# Designing a minibinder against a bacterial stress-response A/B barrel protein

This site on a bacterial stress-response A/B barrel domain-containing protein poses a mixed chemical problem. A loop presents a valine among hydroxyl and backbone groups, with acidic and basic side chains nearby. A binder has to cover nonpolar surface while compensating the polar groups it takes away from water.

Target sequence: MTIRHIVFWKLSAVTPRKKAVDAAGVASRLEALVGVVPEIRALTVGPDVAGDENWDMALIVDVDDLDALARYQAHPDHRAAGAFIRTVVTDRLAVDLAV

Starting binder, 83 residues: GIDVDKVPVDNEDGLETAADLLREMADKGGSKAAIIKLMAKLIKAVTFSPEFRSMEKDVKRLIRRVAKKRGIDVDFEELLRMN

A model of the two together, with the target as the first chain:
């Protein structure tokens, strides 16, 4: 069994320049977890490219099970990324799928 | 208080400053009249200036969030008509 952890964010910034900087800050911090947090089987993160009424960013992370998800989320480097993310986002949704 | 009339909204730096000021006023209990005046200034800038129209979604999201936090009923058509 694999758990696919899916997260969407709305960024707080209102200008294209600041949104791009903040999106890159979120993406780079989460991408840096690959190879550091052993529970991560796969990670994709990035900004929305279609625009319109879409949310601003998405993260998809695959882990082995719900216990691995909990260890991933509790990892100190993940908590540090989360601290930064909370400074630049206004909304968060998450879904955890069995795949 | 804060002189909303002097906040520039004709460039990206000014728009970022105005958005930051609006957030600060919402957090620190700025007057509702000053908040509404700044909301109107922001929404007019991104609605009526072609170079900033792509920011309209994000400015509306900010205005709705501040309005909810401060108990302000927001009507964007009314804001666009304000002096």
């Amino acid at each position: 069994m694999t758990i696919r952890h899916i997260v969407f964010w709305k960024l707080s910034a209102v200008t294209p320049r600041k949104k791009a900087v903040d999106a890159a800050g979120v993406a780079s911090r989460l991408e840096a977890l690959v190879g550091v947090v052993p529970e991560i089987r796969a990670l994709t993160v990035g900004p929305d490219v279609a625009g319109d009424e879409n949310w601003d960013m998405a993260l998809i992370v695959d882990v082995d099970d719900l216990d691995a998800l909990a260890r991933y989320q509790a990892h100190p480097d993940h908590r540090a990324a989360g601290a930064f993310i909370r400074t630049v986002v206004t909304d968060r949704l998450a879904v955890d799928l069995a795949v | 208080g804060i002189d909303v009339d002097k906040v520039p909204v004709d460039n990206e730096d000014g728009l970022e400053t105005a958005a930051d000021l609006l957030r600060e006023m919402a957090d620190k209990g700025g007057s509702k009249a000053a908040i509404i005046k700044l909301m109107a200034k922001l929404i007019k800038a991104v609605t009526f200036s072609p170079e900033f129209r792509s920011m309209e979604k994000d400015v509306k999201r900010l205005i709705r969030r501040v309005a909810k936090k401060r108990g302000i009923d927001v009507d964007f058509e009314e804001l666009l008509r304000m002096n």

The structures are predictions, and every binding outcome is inferred from them rather than measured.

Initially, binder helices 1 and 3 meet the loop, with Ala19, Met55, Asp58 and Leu62 around target Val14. Target residues are always labelled as such, and all others belong to the binder. Each step modifies the best design so far, called the reference, and is compared with it.

## 1. Lys57Ala and Leu62Phe

With Lys57Ala and Leu62Phe, both in helix 3, predicted binding is much weaker. In the reference, Lys57 forms a salt bridge with target Asp56 and hydrogen bonds to the backbone of target Asp52 and Asn54, while Leu62 rests against target Val14. The variant cannot be placed reliably on the target, so its contacts are unknown. Either change could be responsible, and neither is kept.

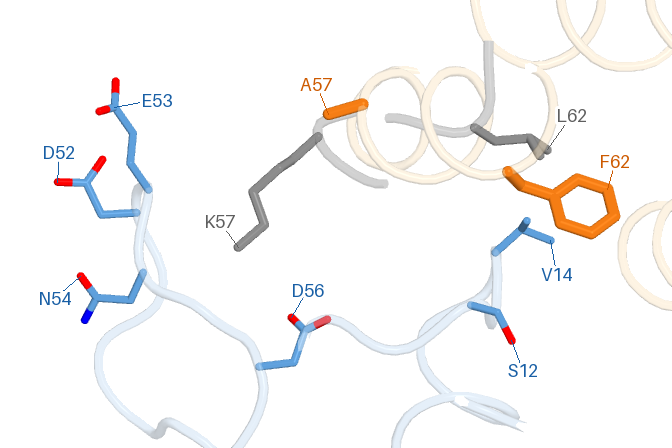
Lys57Ala and Leu62Phe near target Val14, Asp52, Asn54 and Asp56, with old side chains gray, new ones orange and target residues blue. The close-ups each come from a single predicted structure, whose polar contacts are dashed; some don't hold up in repeat predictions, and the text doesn't count them.

## 2. Phe52Leu and Arg65Phe

Phe52Leu and Arg65Phe make computed binding go up, and this helix 3 pair enters the reference. Position 52 has no consistent target contact before or after. Arg65 hydrogen bonds to target Thr90, lies against it and pairs with target Asp91, whereas Phe65 keeps only the packing.

Elsewhere, Leu15 reaches target Val14 and Arg61 gains a hydrogen bond to the backbone of target Leu11. Asp58 is no longer close to the like-charged target Asp56, and Lys57 loses its bond to target Asn54. The interface may settle better overall, but neither change can be credited alone.

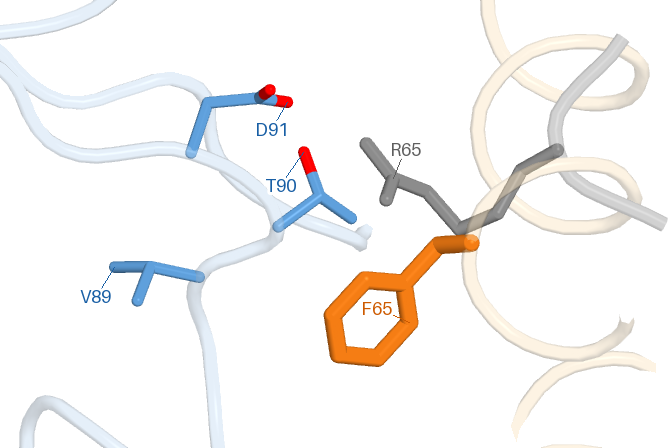
Arg65Phe beside target Val89, Thr90 and Asp91.

## 3. Arg23Lys

The Arg23Lys variant is superior by the score and becomes the reference. Arg23, in helix 1, only grazes target Ser12 and Thr87. Lys23 sits against target Ser12 and hydrogen bonds to it and to the backbone of target Thr87. Since the charge is unchanged, the shorter side chain and compact amino group probably fit these acceptors better. The gain comes despite Asp13 losing its salt bridge to target Arg17.

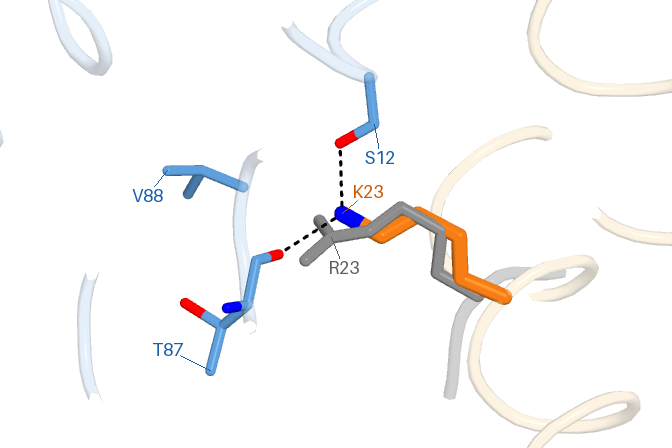
Arg23Lys with target Ser12, Thr87 and Val88.

## 4. Leu15Ile and Arg61Ser

Computed binding goes down sharply with Leu15Ile and Arg61Ser, so the reference stays. From helix 3, Arg61 lies along target Lys10 and Thr90, bonds to the backbone of target Leu11 and pairs with target Asp56. The short serine holds none of these contacts. In helix 1, the beta-branched Ile15 also loses most of leucine's contact with target Val14, so both changes may contribute.

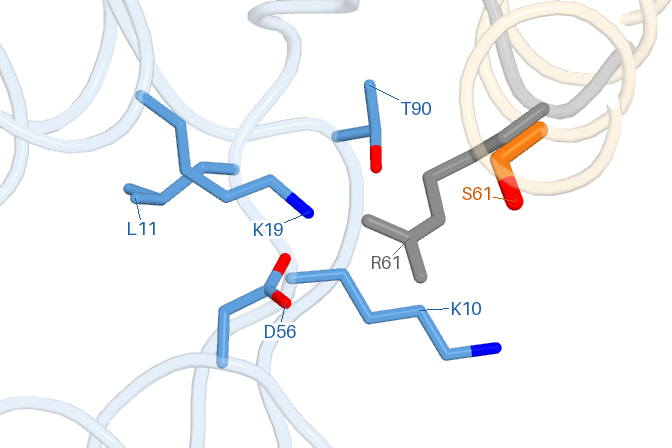
Arg61Ser among target Lys10, Leu11, Asp56 and Thr90.

## 5. Lys23Leu and Phe65Leu

Together, Lys23Leu and Phe65Leu are far inferior by the score and are dropped. Leucine has no side-chain donor, so position 23 loses its hydrogen bonds to target Ser12 and Thr87. Leu65 still contacts target Thr90. Nearby, Arg61 trades packing on that threonine for a hydrogen bond and loses its salt bridge to target Asp56, suggesting that the cost extends beyond the changed positions.

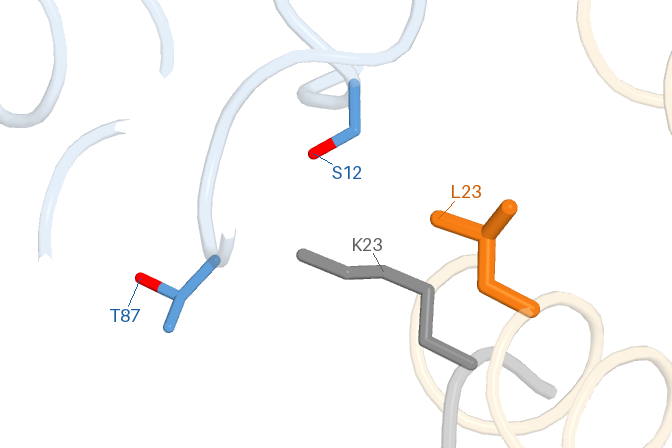
Lys23Leu next to target Ser12 and Thr87.

## 6. Arg61Gln and Phe65Asn

Arg61Gln with Phe65Asn leaves predicted binding much weaker, and neither is retained. Gln61 preserves the contact with target Lys10 and the bond to target Leu11, but a neutral amide cannot form the salt bridge to target Asp56. Asn65 adds a hydrogen bond to the backbone of target Thr90, while Glu16 loses its bonds to target Val14 and Thr15. The new bond apparently falls well short of covering the losses.

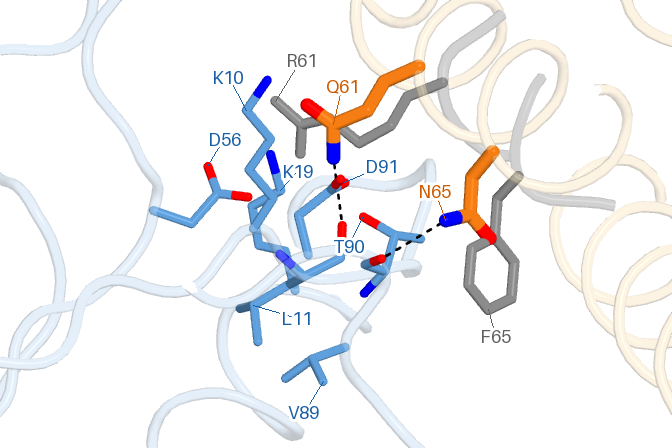
Arg61Gln and Phe65Asn with target Lys10, Leu11, Asp56 and Thr90.

## 7. Leu15Phe and Leu62Lys

After Leu15Phe and Leu62Lys, computed binding goes far down and the reference stands. Both positions still touch target Val14. Lys62 also hydrogen bonds to the backbone of target Ser12, while Lys23 loses its hold on target Ser12 and Thr87. The new lysine may compete with Lys23, and placing a charge beside valine may be costly, although the larger Phe15 could also matter.

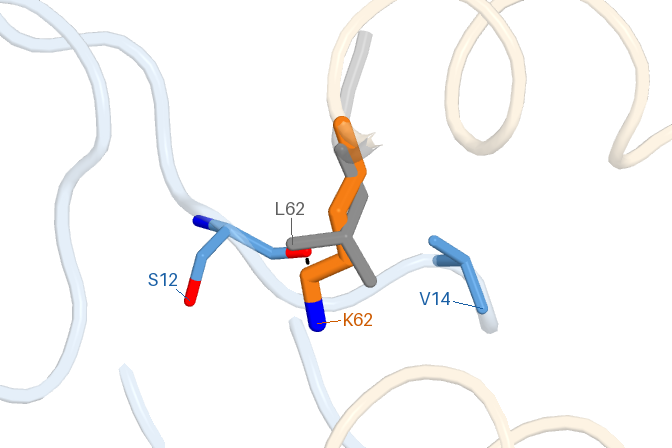
Leu62Lys beside target Ser12 and Val14.

## 8. Lys57Glu

Lys57Glu leaves predicted binding essentially unchanged and is not adopted. By now Lys57 only brushes target Asp52 and Glu53, and Glu57 makes no lasting contact. Tolerance of a charge reversal suggests that this position contributes little in the current reference.

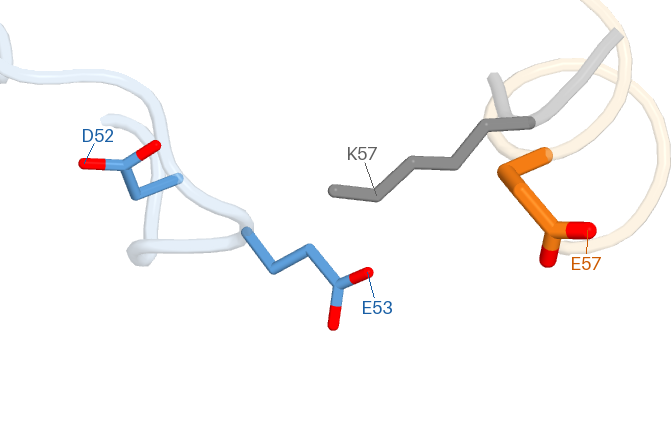
Lys57Glu near target Asp52 and Glu53.

## 9. Glu16Gln and Thr17Asp

With Glu16Gln and Thr17Asp in helix 1, predicted binding is stronger, giving a new reference. Like the glutamate, Gln16 hydrogen bonds to the backbone of target Val14 and Thr15 and to that threonine's side chain, and lies against target Thr15 and Lys18. Neither residue at position 17 engages the target consistently.

The contacts therefore do not explain the gain. A neutral amide may be cheaper to remove from water than a carboxylate, but this step does not separate the two changes.

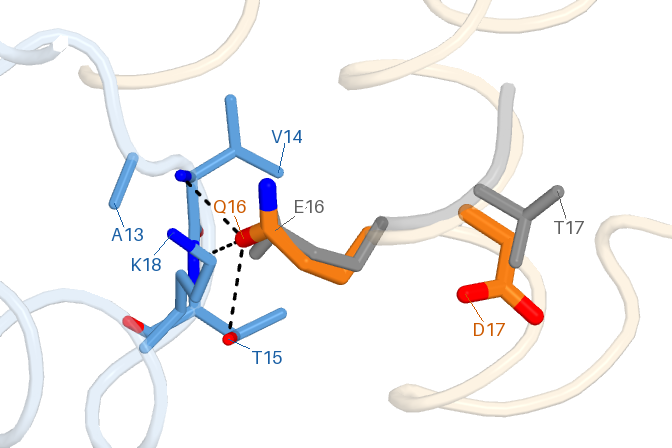
Glu16Gln and Thr17Asp with target Val14, Thr15 and Lys18.

## 10. Arg61Pro

Arg61Pro sends computed binding down steeply, so arginine stays. Proline only skims target Thr90 and Asp91, giving up the contacts with target Lys10, Leu11 and Asp56. Like charges also approach each other: Lys57 nears target Lys19, and Asp58 nears target Asp56. Because proline lacks a backbone NH, distortion of helix 3 may add to the loss of the side chain.

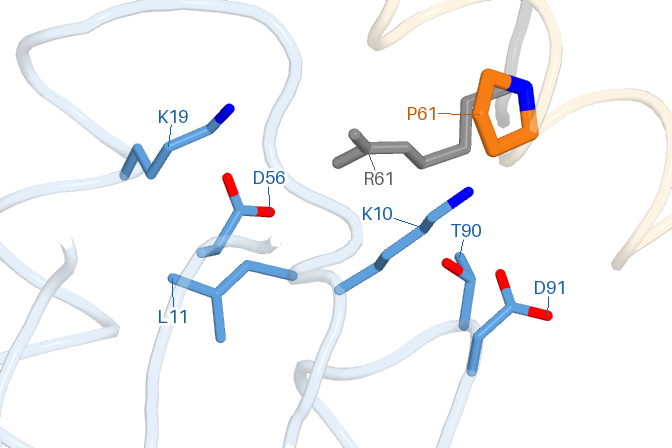
Arg61Pro among target Lys10, Leu11, Asp56, Thr90 and Asp91.

## 11. Lys23Leu

On its own, Lys23Leu is inferior by the score and is set aside. The hydrogen bonds to target Ser12 and Thr87 disappear again, and Arg61 slips off target Thr90. This isolated change supports a role for lysine's polar tip. The larger drop in step 5 hints that Phe65Leu adds a penalty, though the references differ.

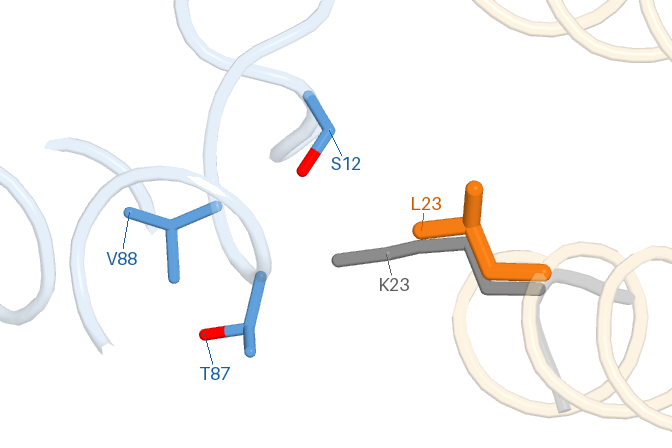
Lys23Leu with target Ser12, Thr87 and Val88.

## 12. Leu15Gln and Leu62Asn

Leu15Gln plus Leu62Asn makes predicted binding far weaker, and both leucines stay. They flank target Val14 from separate helices, whereas the amides hardly reach it. Gln16 and Met55 pick up contact with that valine without rescuing the design. The likely cause is the loss of close hydrophobic cover, though each leucine's share is unknown.

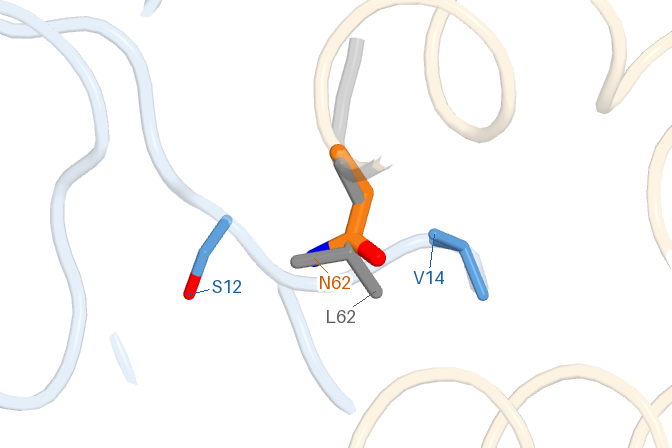
Leu62Asn next to target Ser12 and Val14.

## 13. Asp58Glu

Computed binding goes down with Asp58Glu, so helix 3 keeps its aspartate. Both acids touch target Val14 and form a salt bridge with target Lys19, leaving no explanation in the contacts. Glutamate's extra methylene may add strain, or flexibility that must be given up on binding.

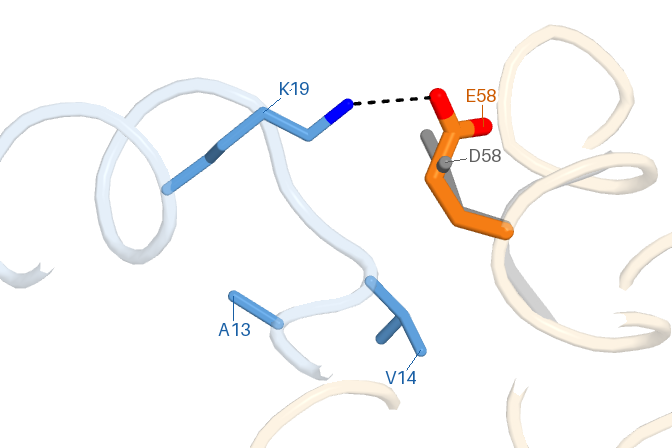
Asp58Glu beside target Ala13, Val14 and Lys19.

## 14. Ala19Arg and Lys23Val

The Ala19Arg and Lys23Val variant is greatly inferior by the score and is discarded. No dependable bound arrangement emerges. In the reference, little Ala19 sits directly against target Val14, where arginine may not fit. Valine also cannot supply the hydrogen bonds of Lys23, so either helix 1 change could do harm.

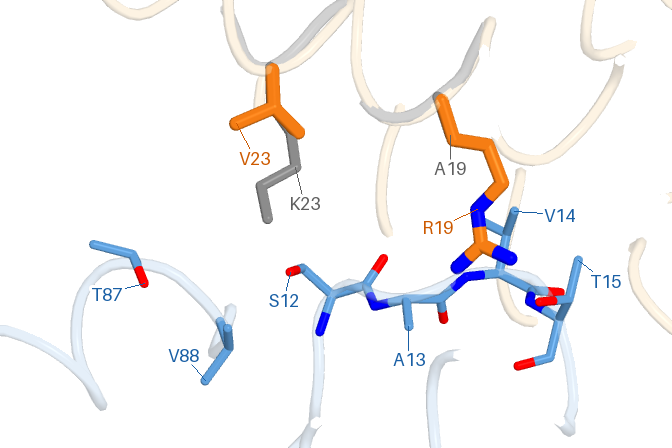
Ala19Arg and Lys23Val, with the variant overlaid on the reference pose, near target Ser12, Val14 and Thr87.

## 15. Arg61Leu and Phe65Leu

Combining Arg61Leu and Phe65Leu gives much weaker predicted binding, and the reference holds. Leu61 still touches target Lys10, and Leu65 spreads across target Lys10, Thr90 and Asp91. However, the bond to target Leu11 and the salt bridge to target Asp56 are gone. Nonpolar contact seems a poor substitute for them.

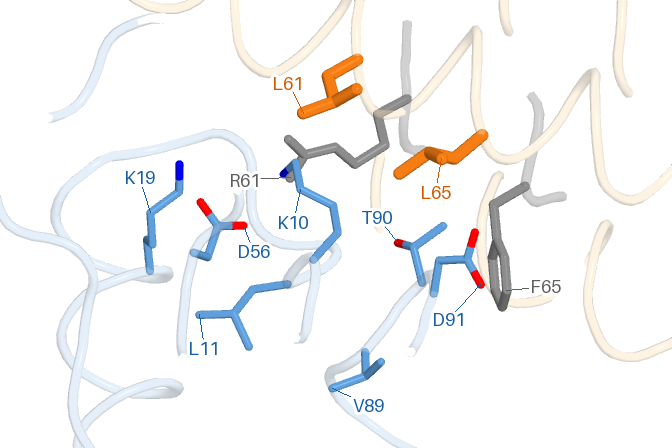
Arg61Leu and Phe65Leu with target Lys10, Leu11, Asp56, Thr90 and Asp91.

## 16. Met55Phe and Arg61Val

With Met55Phe and Arg61Val, computed binding goes down heavily, and neither carries forward. Met55, in helix 3, spans target Thr15 and Pro16, but Phe55 contacts only the proline. Val61 reduces arginine's network to a glancing touch on target Thr90, and Lys23 loses its hydrogen bond to target Ser12. The drop resembles the other Arg61 replacements, so it says little about Phe55 itself.

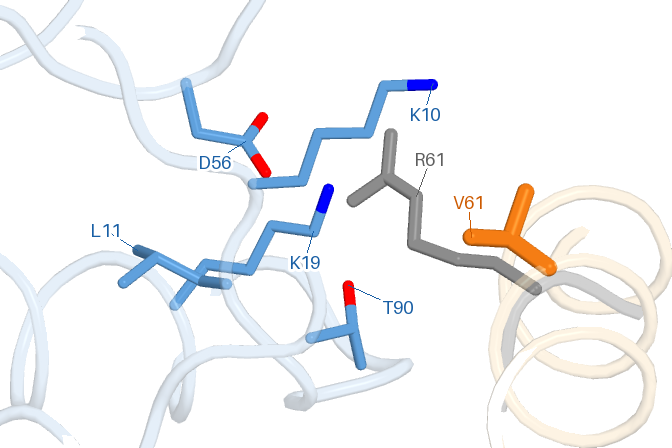
Arg61Val among target Lys10, Leu11, Asp56 and Thr90.

## 17. Gln16Tyr and Arg61Leu

Gln16Tyr paired with Arg61Leu is far inferior by the score, leaving the reference in place. The modelled complex is too uncertain to assign contacts. Plausibly both helices lose an anchor, since tyrosine may not reproduce glutamine's bonds to target Val14 and Thr15, and leucine cannot pair with target Asp56.

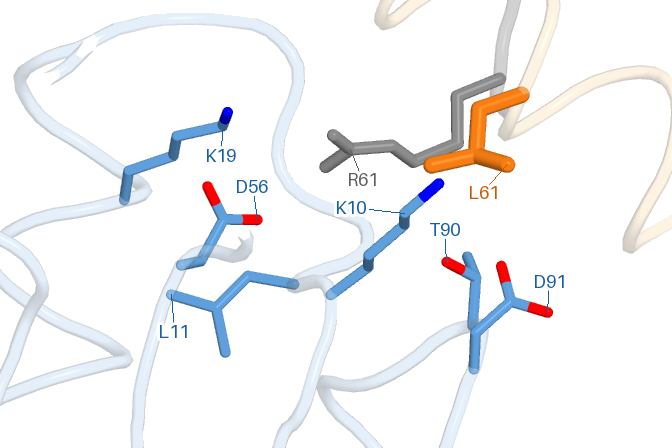
Arg61Leu with target Lys10, Leu11, Asp56 and Thr90.

## 18. Lys23Tyr

Predicted binding is weaker with Lys23Tyr, so lysine remains. Tyr23 lies against target Ser12 and Thr87 and hydrogen bonds to the backbone of target Arg86 and Val89. It gives up lysine's bonds to target Ser12 and Thr87, and Arg61 loses its packing against target Thr90. The particular partners that lysine reaches seem to matter more than a broader footprint.

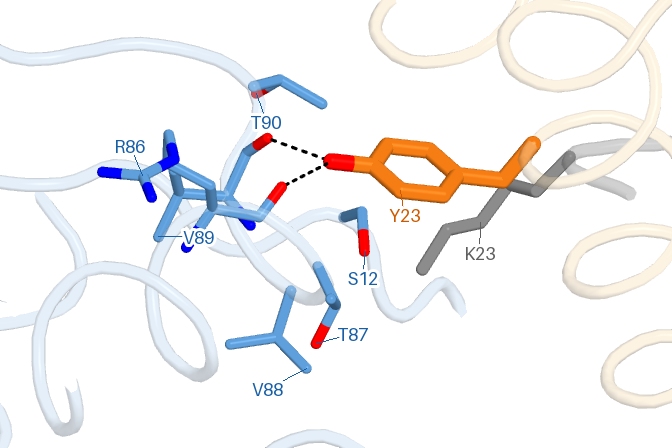
Lys23Tyr near target Ser12, Arg86, Thr87 and Val89.

## The resulting design

The best design overall comes from step 9: GIDVDKVPVDNEDGLQDAADLLKEMADKGGSKAAIIKLMAKLIKAVTFSPELRSMEKDVKRLIRFVAKKRGIDVDFEELLRMN

It carries Glu16Gln, Thr17Asp, Arg23Lys, Phe52Leu and Arg65Phe. Its predicted binding is much stronger than that of the starting design, and its interface is modelled with confidence.

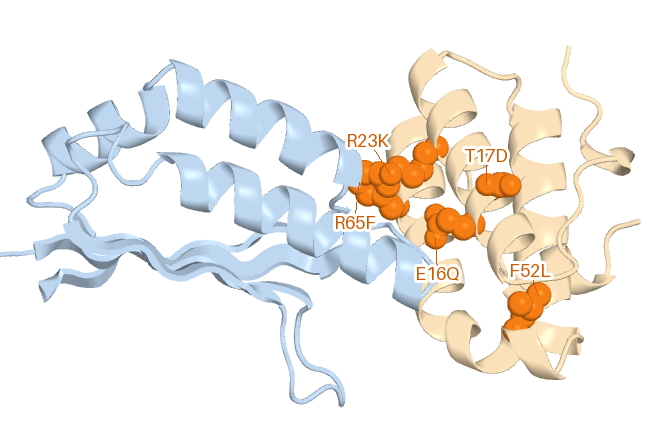
The whole final complex, with the target pale blue, the binder pale orange and side chains that differ from the start as orange spheres.

## What this target wants from a binder

The predictions favor a snug nonpolar pocket around target Val14, formed by Leu15, Ala19, Val59 and Leu62. Variants with polar, charged or bulkier residues at positions 15, 19 or 62 fare badly, although all involve paired changes. Met55 extends the cover over target Thr15 and Pro16.

Around that pocket, they favor polar side chains with a specific reach. Arg61 links target Asp56 with the backbone of target Leu11, and every variant lacking it has much weaker predicted binding, though only proline is tested alone. Lysine at position 23 bonds to target Ser12 and Thr87 and outperforms arginine, leucine and tyrosine. At position 58, aspartate is preferred to glutamate opposite target Lys19. Gln16 along the target loop and Phe65 against target Thr90 are also favored, each as part of a pair, while position 57 tolerates a charge reversal.

The computed results argue against crowding the valine pocket or making it polar, putting proline in helix 3, and trading the polar anchors at positions 23 and 61 for hydrophobic contact.